The target is the bacterial RNA-binding protein KhpA.

Target sequence: MQDILSYVIKNIVTTPADVKIEEVIDETGTTTYLVTVNPSDVGRIIGKEGKVIKAIRTIMRVIAIQKGVHVRVSVVSESEDNQNSTPVEEQVAVETEDSLNVEV

Starting binder, 81 residues: SSEEERKKRRLYRILRKAMEDLKKALKEIFEEELEYVKKLAEEGEGEEEAKEEIEEIRKQLKRIQKNLDEMMERLAKYVMN

Computed backbone of the complex, before any changes:
């Protein structure tokens, strides 16, 4: 999971050396990937109208469903006024899998 | 089972669409960069340097798209197998 996300992010940004991905697992077993990039690369990772990060989240969702895990991807903004770092929340639900698979 | 095959095909379609959306979104960003560089060249900002920058931006986009296509092939095999 993290290797896929890292590969995509590092291909997109202008400063791959500044890319950090932290893994945080909560009490429900959901893994959140906290993505930090060079501030000048935030626009590339988000994209126009959020289209880049939305596509990345969907790719991660497909792989998470295949693995039977729950994941979230958050982009941490480390801008010049960095005291207000706010993760971009996106919930990756596995709900689309339940409708397709009945193992009885 | 046929339900497992339907699930795999649905995941493949979602993955393929997401990858195409990613490539399209990145292409839009890079095309805006190209237009900016072209505009500077029209204003007399070192035409030869602009040509080199345009070519570098195009090479970056092509490299990214190729790498994403190769990743899509690997992920598709993972999802379908």
């Amino acid at each position: 999971m993290q290797d896929i996300l890292s590969y995509v992010i590092k291909n997109i940004v202008t400063t791959p050396a500044d890319v950090k991905i932290e893994e945080v697992i909560d009490e429900t077993g959901t893994t959140t990937y906290l993505v930090t990039v060079n501030p000048s690369d935030v626009g590339r990772i988000i994209g126009k109208e959020g289209k880049v990060i939305k596509a990345i989240r969907t790719i991660m969702r497909v792989i998470a469903i295949q693995k039977g895990v729950h994941v979230r991807v958050s982009v941490v903004s480390e801008s010049e006024d960095n005291q207000n770092s706010t993760p971009v929340e996106e919930q990756v639900a596995v709900e689309t899998e339940d409708s397709l698979n009945v193992e009885v | 089972s046929s339900e497992e095959e339907r699930k795999k095909r649905r995941l493949y379609r979602i993955l393929r669409k997401a990858m195409e959306d990613l490539k399209k979104a990145l292409k839009e960003i890079f095309e805006e960069e190209l237009e900016y560089v072209k505009k500077l060249a029209e204003e007399g900002e070192g035409e030869e340097e602009a040509k080199e920058e345009i070519e570098e931006i195009r090479k970056q986009l092509k490299r990214i798209q190729k790498n994403l296509d190769e990743m899509m092939e690997r992920l598709a095999k993972y999802v379908m197998n």

All structures and binding effects here are model predictions, and experiments might show something different.

## Variant 1

What do the binder changes F30E, L75V and V79T do to affinity? Phe30, in helix 1, packs against the target's Arg44. In helix 2, Leu75 meets target Ile4 and Ile63, while Val79 grazes Val62, Ile63 and Gln66.

Result: Predicted affinity falls sharply. Glu30 forms a salt bridge with Arg44, and Thr79 touches Ile63 and hydrogen-bonds to Gln66 through backbone, but Val75 loses Ile63. The polar gains may not repay the reduced hydrophobic packing.

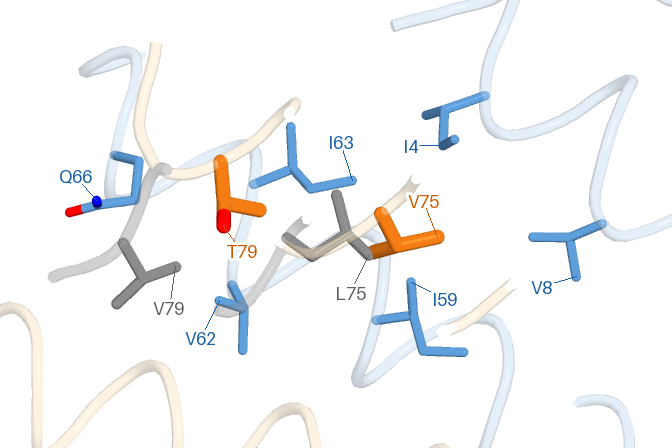
L75V and V79T near target Ile4, Ile63 and Gln66, with old side chains gray, new ones orange and target residues blue. Only one of the repeated predictions is pictured each time, with dashes for its possible hydrogen bonds; some don't hold up in repeat predictions, and the text doesn't count them.

## Variant 2

How do L26V, E32G and Y78W affect recognition? Leu26 contacts target Ile12 and Val52, Glu32 pairs with Lys48, and Tyr78 lies against Ile63, Gln66 and Lys67.

Result: Predicted recognition is essentially the same, so the starting design remains the running best. Trp78 keeps its partners, Val26 loses Val52, and Gly32 gives up the salt bridge. Those lost contacts may be minor, or offset by the larger ring.

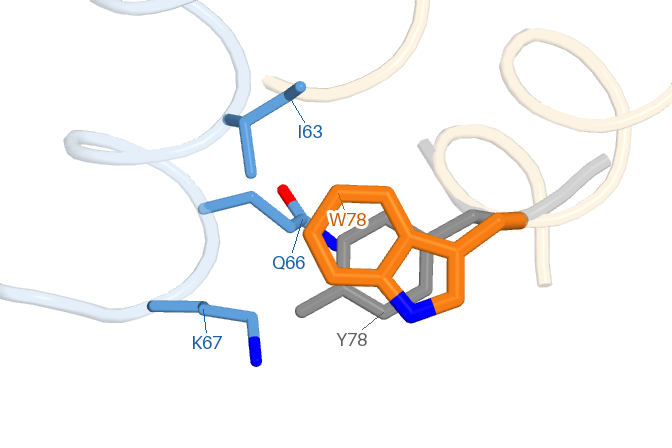
Y78W beside target Ile63, Gln66 and Lys67.

## Variant 3

Would K7M, I14W and L22Y strengthen the grip? Along helix 1, Lys7 pairs with target Glu97, Ile14 touches Val62, and Leu22 rests on Val52 and Ala55.

Result: No, the modelled grip is much weaker. Met7 loses the salt bridge, although both aromatics gain neighbors and Tyr22 hydrogen-bonds to the backbone of target Val8. Extra contacts need not mean a better fit: the rings may crowd the interface.

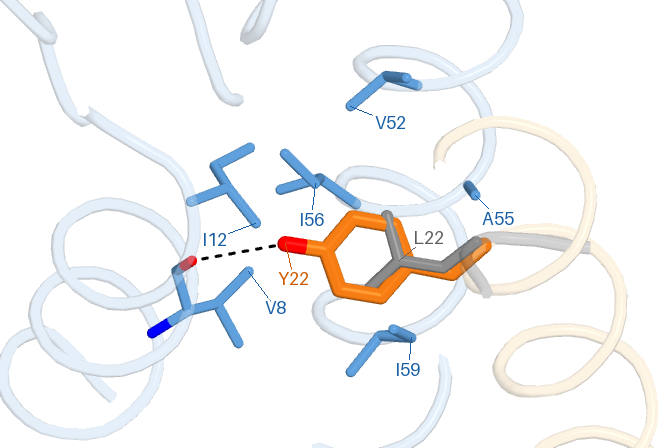
L22Y among target Val8, Ile12, Val52, Ala55 and Ile56.

## Variant 4

What happens to affinity with K7H, R10L and L15W? Lys7 and Arg10 reach Glu97 and Leu100 in the target's tail, and Leu15 packs against its Ile59 and Val62.

Result: Computed affinity drops steeply. Both tail contacts vanish. Trp15 keeps leucine's partners, but binder Leu75 and Tyr78 lose target Ile63, suggesting that the bulky ring displaces helix 2.

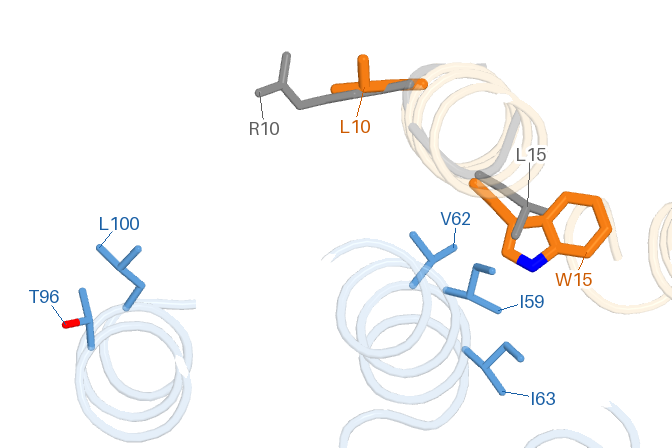
L15W and R10L with target Ile59, Val62, Ile63 and Leu100.

## Variant 5

Do L22F, A25I and I64L alter recognition? Leu22 touches target Val52 and Ala55, Ala25 meets Lys51 and Val52, and Ile64, in helix 2, rests on Asn11.

Result: Predicted recognition suffers badly. The binder cannot be placed reliably, so its new contacts are unknown. Enlarging two residues that both face Val52 could overfill that space.

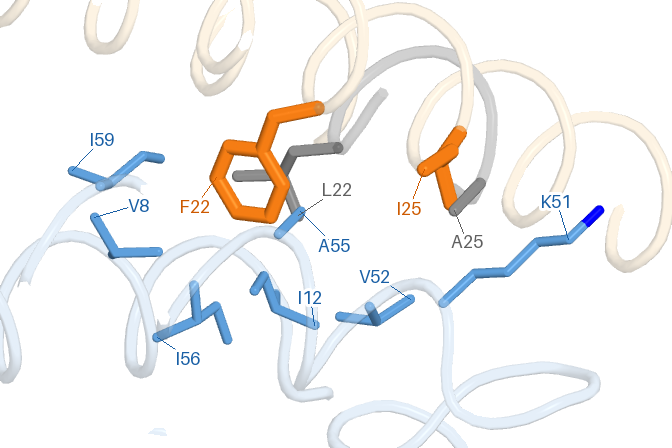
L22F and A25I near target Lys51, Val52 and Ala55.

## Variant 6

Would K7Y, L15A and M19L tighten binding? Lys7 pairs with target Glu97, Leu15 covers Ile59 and Val62, and Met19 also contacts Ile59.

Result: No, binding is predicted to weaken. Tyr7 trades the salt bridge for packing on Ile65, Ala15 retains only Val62, and Leu19 scarcely reaches Ile59. Poorer coverage of this hydrophobic target residue is a plausible cause.

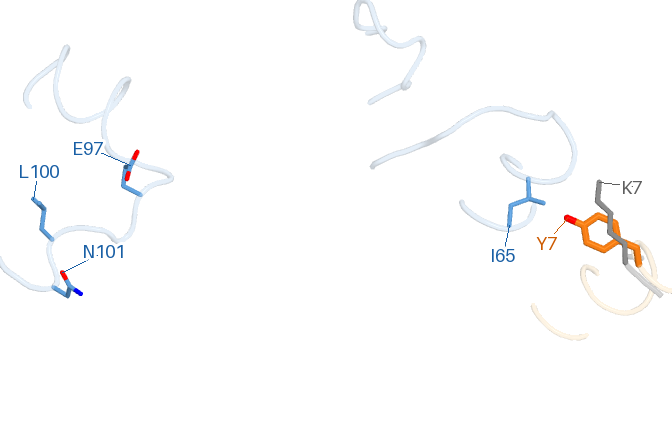
K7Y with target Ile65 and Glu97.

## Variant 7

What do M19F, I29V and E31D do to affinity? Met19 packs against target Ile59, Ile29 brushes Gly43, Arg44, Gly47 and Val52, and Glu31 has no lasting partner.

Result: Predicted affinity rises, and this variant becomes the running best, carrying all three changes forward. Phe19 stays on Ile59, Val29 settles against Arg44 and Gly47, and Asp31 remains unpaired. Elsewhere, binder Leu22 gains target Ile56, Glu28 pairs with Lys51, and Gln60 hydrogen-bonds to Arg44. The smaller valine may let the helix seat better, though no change is tested alone.

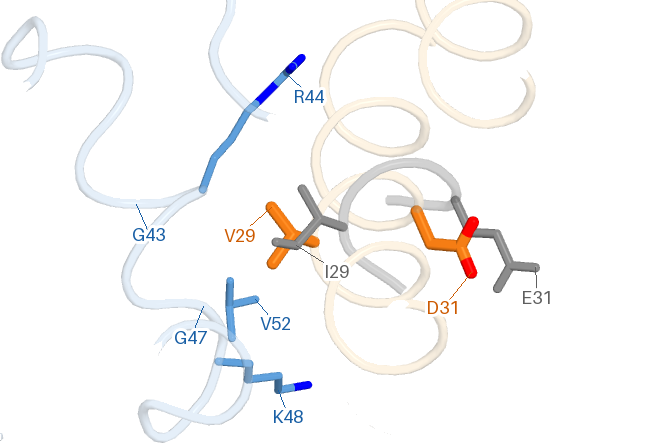
I29V and E31D near target Gly43, Arg44, Gly47 and Val52.

## Variant 8

How does recognition respond to K7R, F30L and M71G? In the running best, Lys7 has no steady partner, Phe30 contacts target Arg44, and Met71, in helix 2, touches Ile4 and Tyr7.

Result: Modelled recognition hardly moves, and the changes are not kept. Arg7 reaches Glu97, Leu30 maintains the Arg44 contact, and Gly71 only skims Tyr7. Methionine's packing may be dispensable, or its loss compensated.

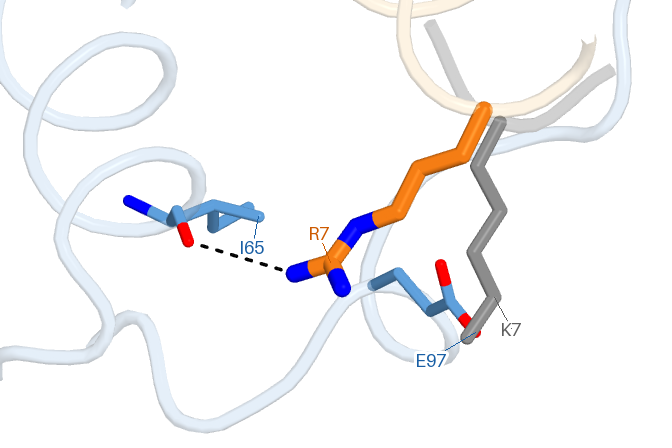
K7R with target Ile65 and Glu97.

## Variant 9

Would R10M, A18H and E33R strengthen the grip? Arg10 hydrogen-bonds to the backbone of target Val102, Ala18 sits against Thr58, and Glu33 forms a salt bridge with Arg44.

Result: No, the predicted grip weakens greatly. Met10 and Arg33 find no stable partners. His18 still meets Thr58, but binder Leu11, Ile14 and Leu15 each lose a hydrophobic contact. Histidine may wedge the helix away, while Arg33 brings positive charge toward positive Arg44.

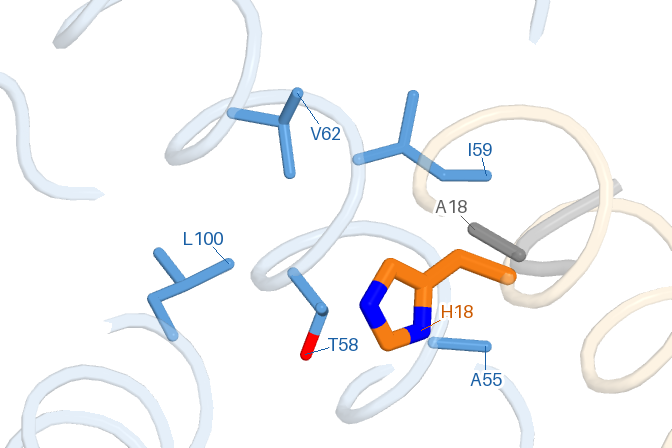
A18H beside target Ala55, Thr58, Ile59 and Val62.

## Variant 10

How do L26V, F30L and Y78W shift affinity? Leu26 touches target Ile12 and Val52, Phe30 rests on Arg44, and Tyr78 contacts Ile63, Gln66 and Lys67.

Result: Computed affinity increases, and all three changes enter the running best. Each keeps its partners, and binder Val79 adds a backbone hydrogen bond with target Gln66. The contacts explain little, though the new shapes may fit more closely. Each change appeared earlier in a neutral variant, so the accompanying residues seem to matter.

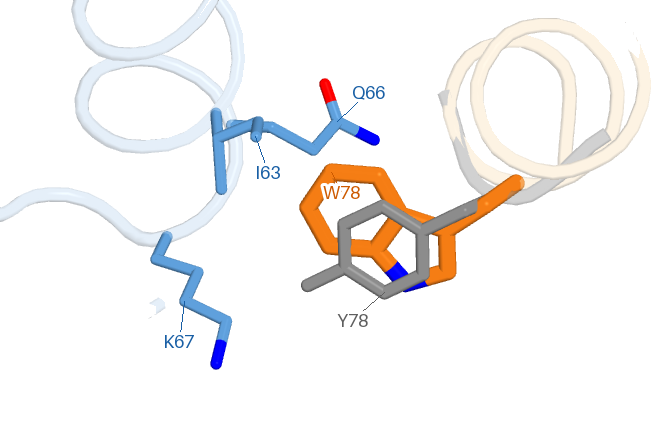
Y78W against target Ile63, Gln66 and Lys67.

## Variant 11

What effect do K7M, L15K and E33K have on recognition? Lys7 grazes target Ile65, Leu15 covers Ile59 and Val62, and Glu33 pairs with Arg44.

Result: Predicted recognition is far poorer. Met7 and Lys33 lack partners, and binder Val29 and Leu30 also lose Arg44. Lys15 hydrogen-bonds to Gln66 but leaves Ile59. Positive charge probably suits neither this hydrophobic patch nor the surroundings of Arg44.

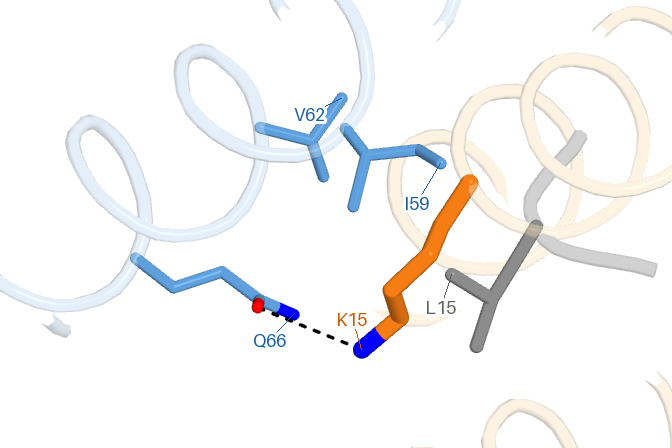
L15K with target Ile59, Val62 and Gln66.

## Variant 12

Would K7R, K8R and V79I tighten the hold? Lys7 lightly touches target Ile65, Lys8 has no steady contact, and Val79 shares a backbone hydrogen bond with Gln66.

Result: No, modelled binding stays about level, leaving the running best in place. Arg7 gains hydrogen bonds to Ile65 and Gln66 and a salt bridge with Glu97, while Arg8 and Ile79 make only glancing contacts. Polar bonds at the rim may add little because water competes for them.

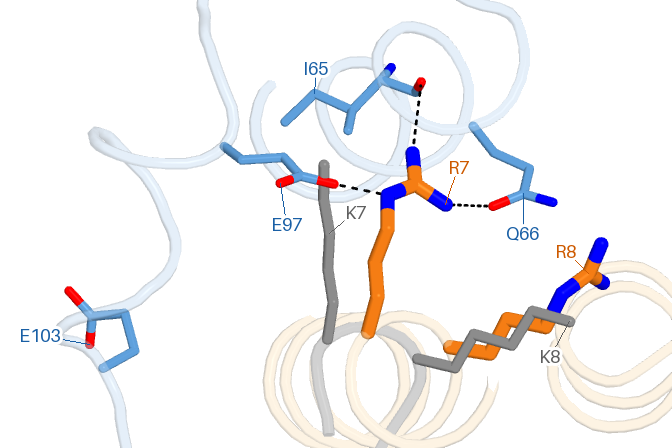
K7R and K8R near target Ile65, Gln66 and Glu97.

## Variant 13

What do E33Y, L75W and W78Y do to affinity? Glu33 pairs with target Arg44, Leu75 contacts Ile4 and Ile63, and Trp78 lies along Ile63, Gln66 and Lys67.

Result: Predicted affinity falls. Trp75 keeps both partners, Tyr78 hydrogen-bonds to Lys67 but loses Ile63, and Tyr33 makes no lasting contact. The missing salt bridge is one likely cost.

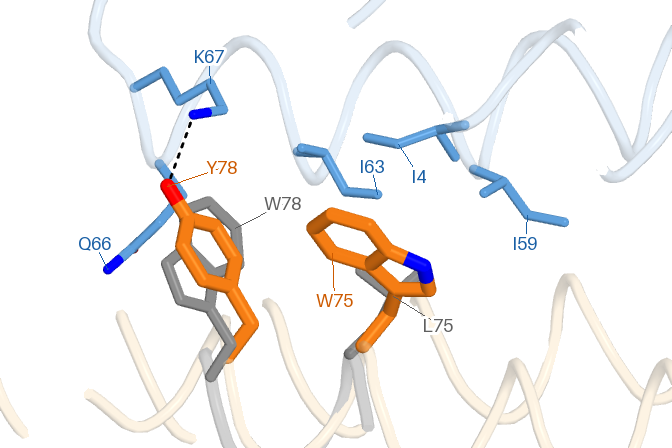
W78Y and L75W with target Ile4, Ile63, Gln66 and Lys67.

## Variant 14

How does recognition fare with A25E, L75Y and V79A? Ala25 faces target Lys51 and Val52, Leu75 spans Ile4 and Ile63, and Val79 has its backbone hydrogen bond with Gln66.

Result: Computed recognition suffers. Glu25 keeps both neighbors without forming a salt bridge, Tyr75 loses Ile63, and Ala79 only brushes Gln66. Binder Leu22 also loses target Val52, so the larger residue at 25 may disturb nearby packing.

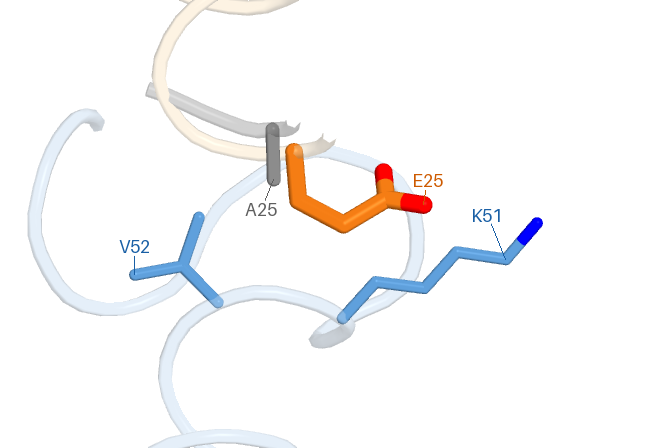
A25E beside target Lys51 and Val52.

## Variant 15

Would E33Y, I64F and N67S strengthen the grip? Glu33 pairs with target Arg44. In helix 2, Ile64 contacts target Asn11 and Ile12, and Asn67 hydrogen-bonds to Asn11.

Result: No, the predicted grip is much looser. Phe64 adds Val8, Ser67 switches its hydrogen bond to Tyr7, and Tyr33 merely skims Arg44. Binder Leu30 and Gln60 lose Arg44 too. Giving up polar anchors on both helices probably outweighs the added packing.

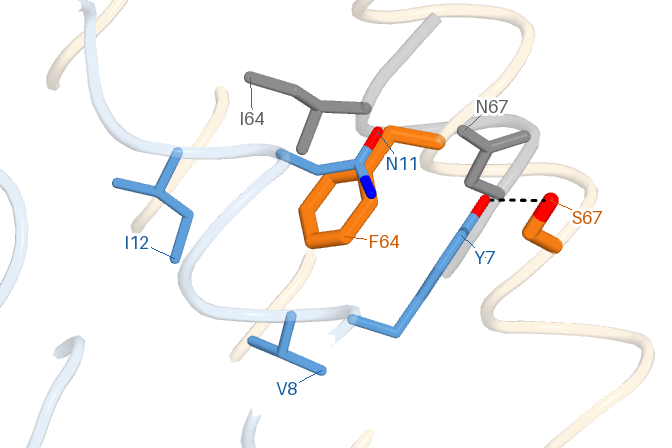
I64F and N67S with target Tyr7, Val8, Asn11 and Ile12.

## Variant 16

How does affinity respond to D21F, V29E and E33Y? Asp21 grazes target Ala55, Val29 rests on Arg44 and Gly47, and Glu33 pairs with Arg44.

Result: Modelled affinity declines. Phe21 hardly touches Ala55 either, and Tyr33 has no partner. Glu29 keeps Gly47 and hydrogen-bonds to the backbone of Lys48, but leaves Arg44. The new acid apparently cannot stand in for Glu33.

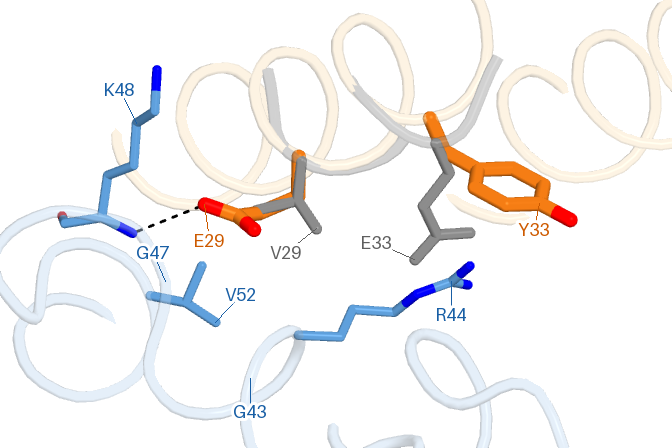
V29E and E33Y near target Arg44, Gly47 and Lys48.

## Variant 17

What do F19M, A25F and E33Q mean for recognition? Phe19 contacts target Ile59, Ala25 meets Lys51 and Val52, and Glu33 pairs with Arg44.

Result: Recognition is predicted to worsen. Met19 and Phe25 keep the same partners, while Gln33 offers Arg44 a hydrogen bond without the charge attraction. As with Glu25, binder Leu22 loses target Val52, again suggesting crowding.

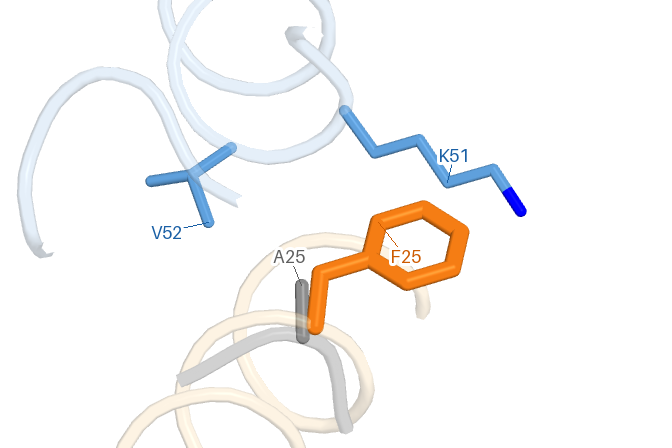
A25F beside target Lys51 and Val52.

## Variant 18

Would L22M, I64Y and L68F tighten binding? Leu22 packs against target Val52, Ala55 and Ile56. From helix 2, Ile64 touches Asn11 and Ile12, and Leu68 touches Val8.

Result: No, computed binding is far weaker. Met22 exchanges Val52 and Ile56 for Val8 and Ile59, Tyr64 retains only a faint touch on Asn11, and Phe68 moves to Ile12. The new shapes seem to disrupt the fit of the hydrophobic core.

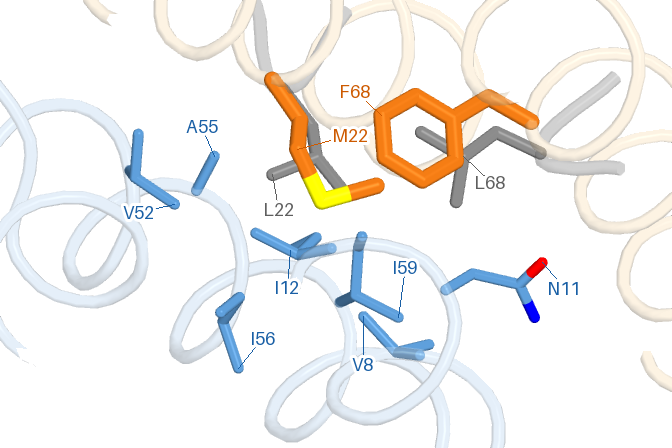
L22M and L68F among target Val8, Ile12, Val52, Ala55 and Ile59.

## Variant 19

What do L68F, M71L and V79I do to affinity? Leu68 contacts target Val8, Met71 rests on Tyr7, and Val79 makes its backbone hydrogen bond with Gln66.

Result: Predicted affinity is about unchanged, and the running best stands. Phe68 spreads over Val8, Asn11 and Ile12, Leu71 keeps Tyr7, and Ile79 packs against Gln66. Phe68 is tolerated here, which suggests that the previous variant's drop involves Met22 or Tyr64.

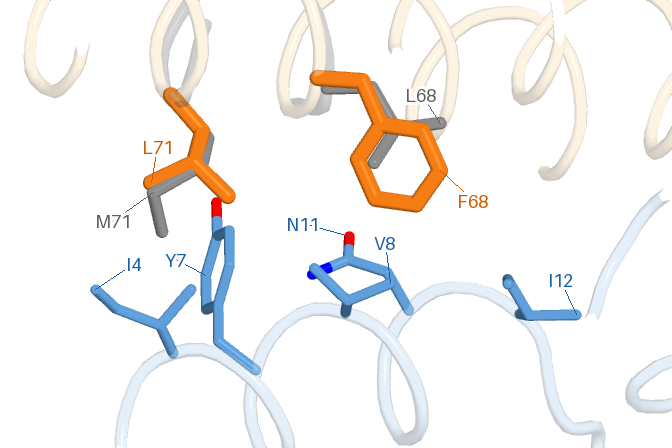
L68F and M71L with target Tyr7, Val8, Asn11 and Ile12.

## The final design

Variant 10 is the best overall, with a confidently modelled interface and better predicted binding than the start. It carries M19F, L26V, I29V, F30L, E31D and Y78W.

Final sequence: SSEEERKKRRLYRILRKAFEDLKKAVKEVLDEELEYVKKLAEEGEGEEEAKEEIEEIRKQLKRIQKNLDEMMERLAKWVMN

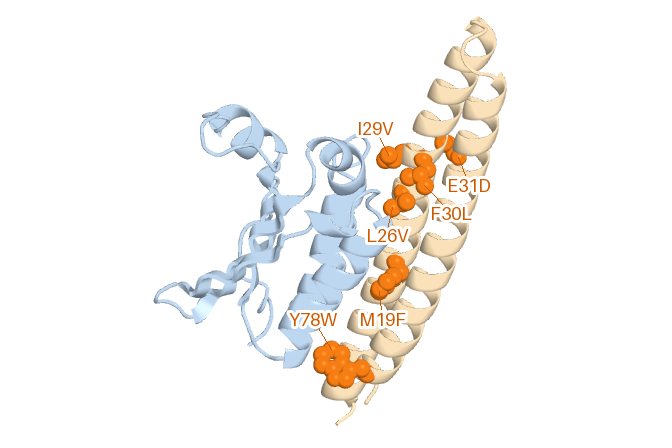
The whole final complex, with the target pale blue, the binder pale orange and side chains that differ from the start as orange spheres.

## What this target wants

The predictions favor a closely fitted hydrophobic face on helix 1. Binder Leu11, Ile14, Leu15 and Phe19 cover the patch formed by target Ile59, Val62 and Ile65, while Leu22 meets Val52, Ala55 and Ile56. Small alanines suit positions 18 and 25, and compact aliphatic residues suit 26, 29 and 30. On helix 2, they favor Ile64 and hydrogen-bonding Asn67 at target Asn11, Leu75 between Ile4 and Ile63, and an aromatic at 78 along Ile63, Gln66 and Lys67.

The clearest charge preference is for Glu33 opposite target Arg44: every variant replacing it is predicted to bind less well. Positions 7, 68, 71 and 79 appear more forgiving.

The predictions argue against positive charge at 15 or 33, extra bulk at 18 or 25, and replacing Leu15, Leu22, Ile64 or Leu75, even when the newcomer makes more contacts. Because the changes always come in groups, these preferences are inferences from recurring patterns.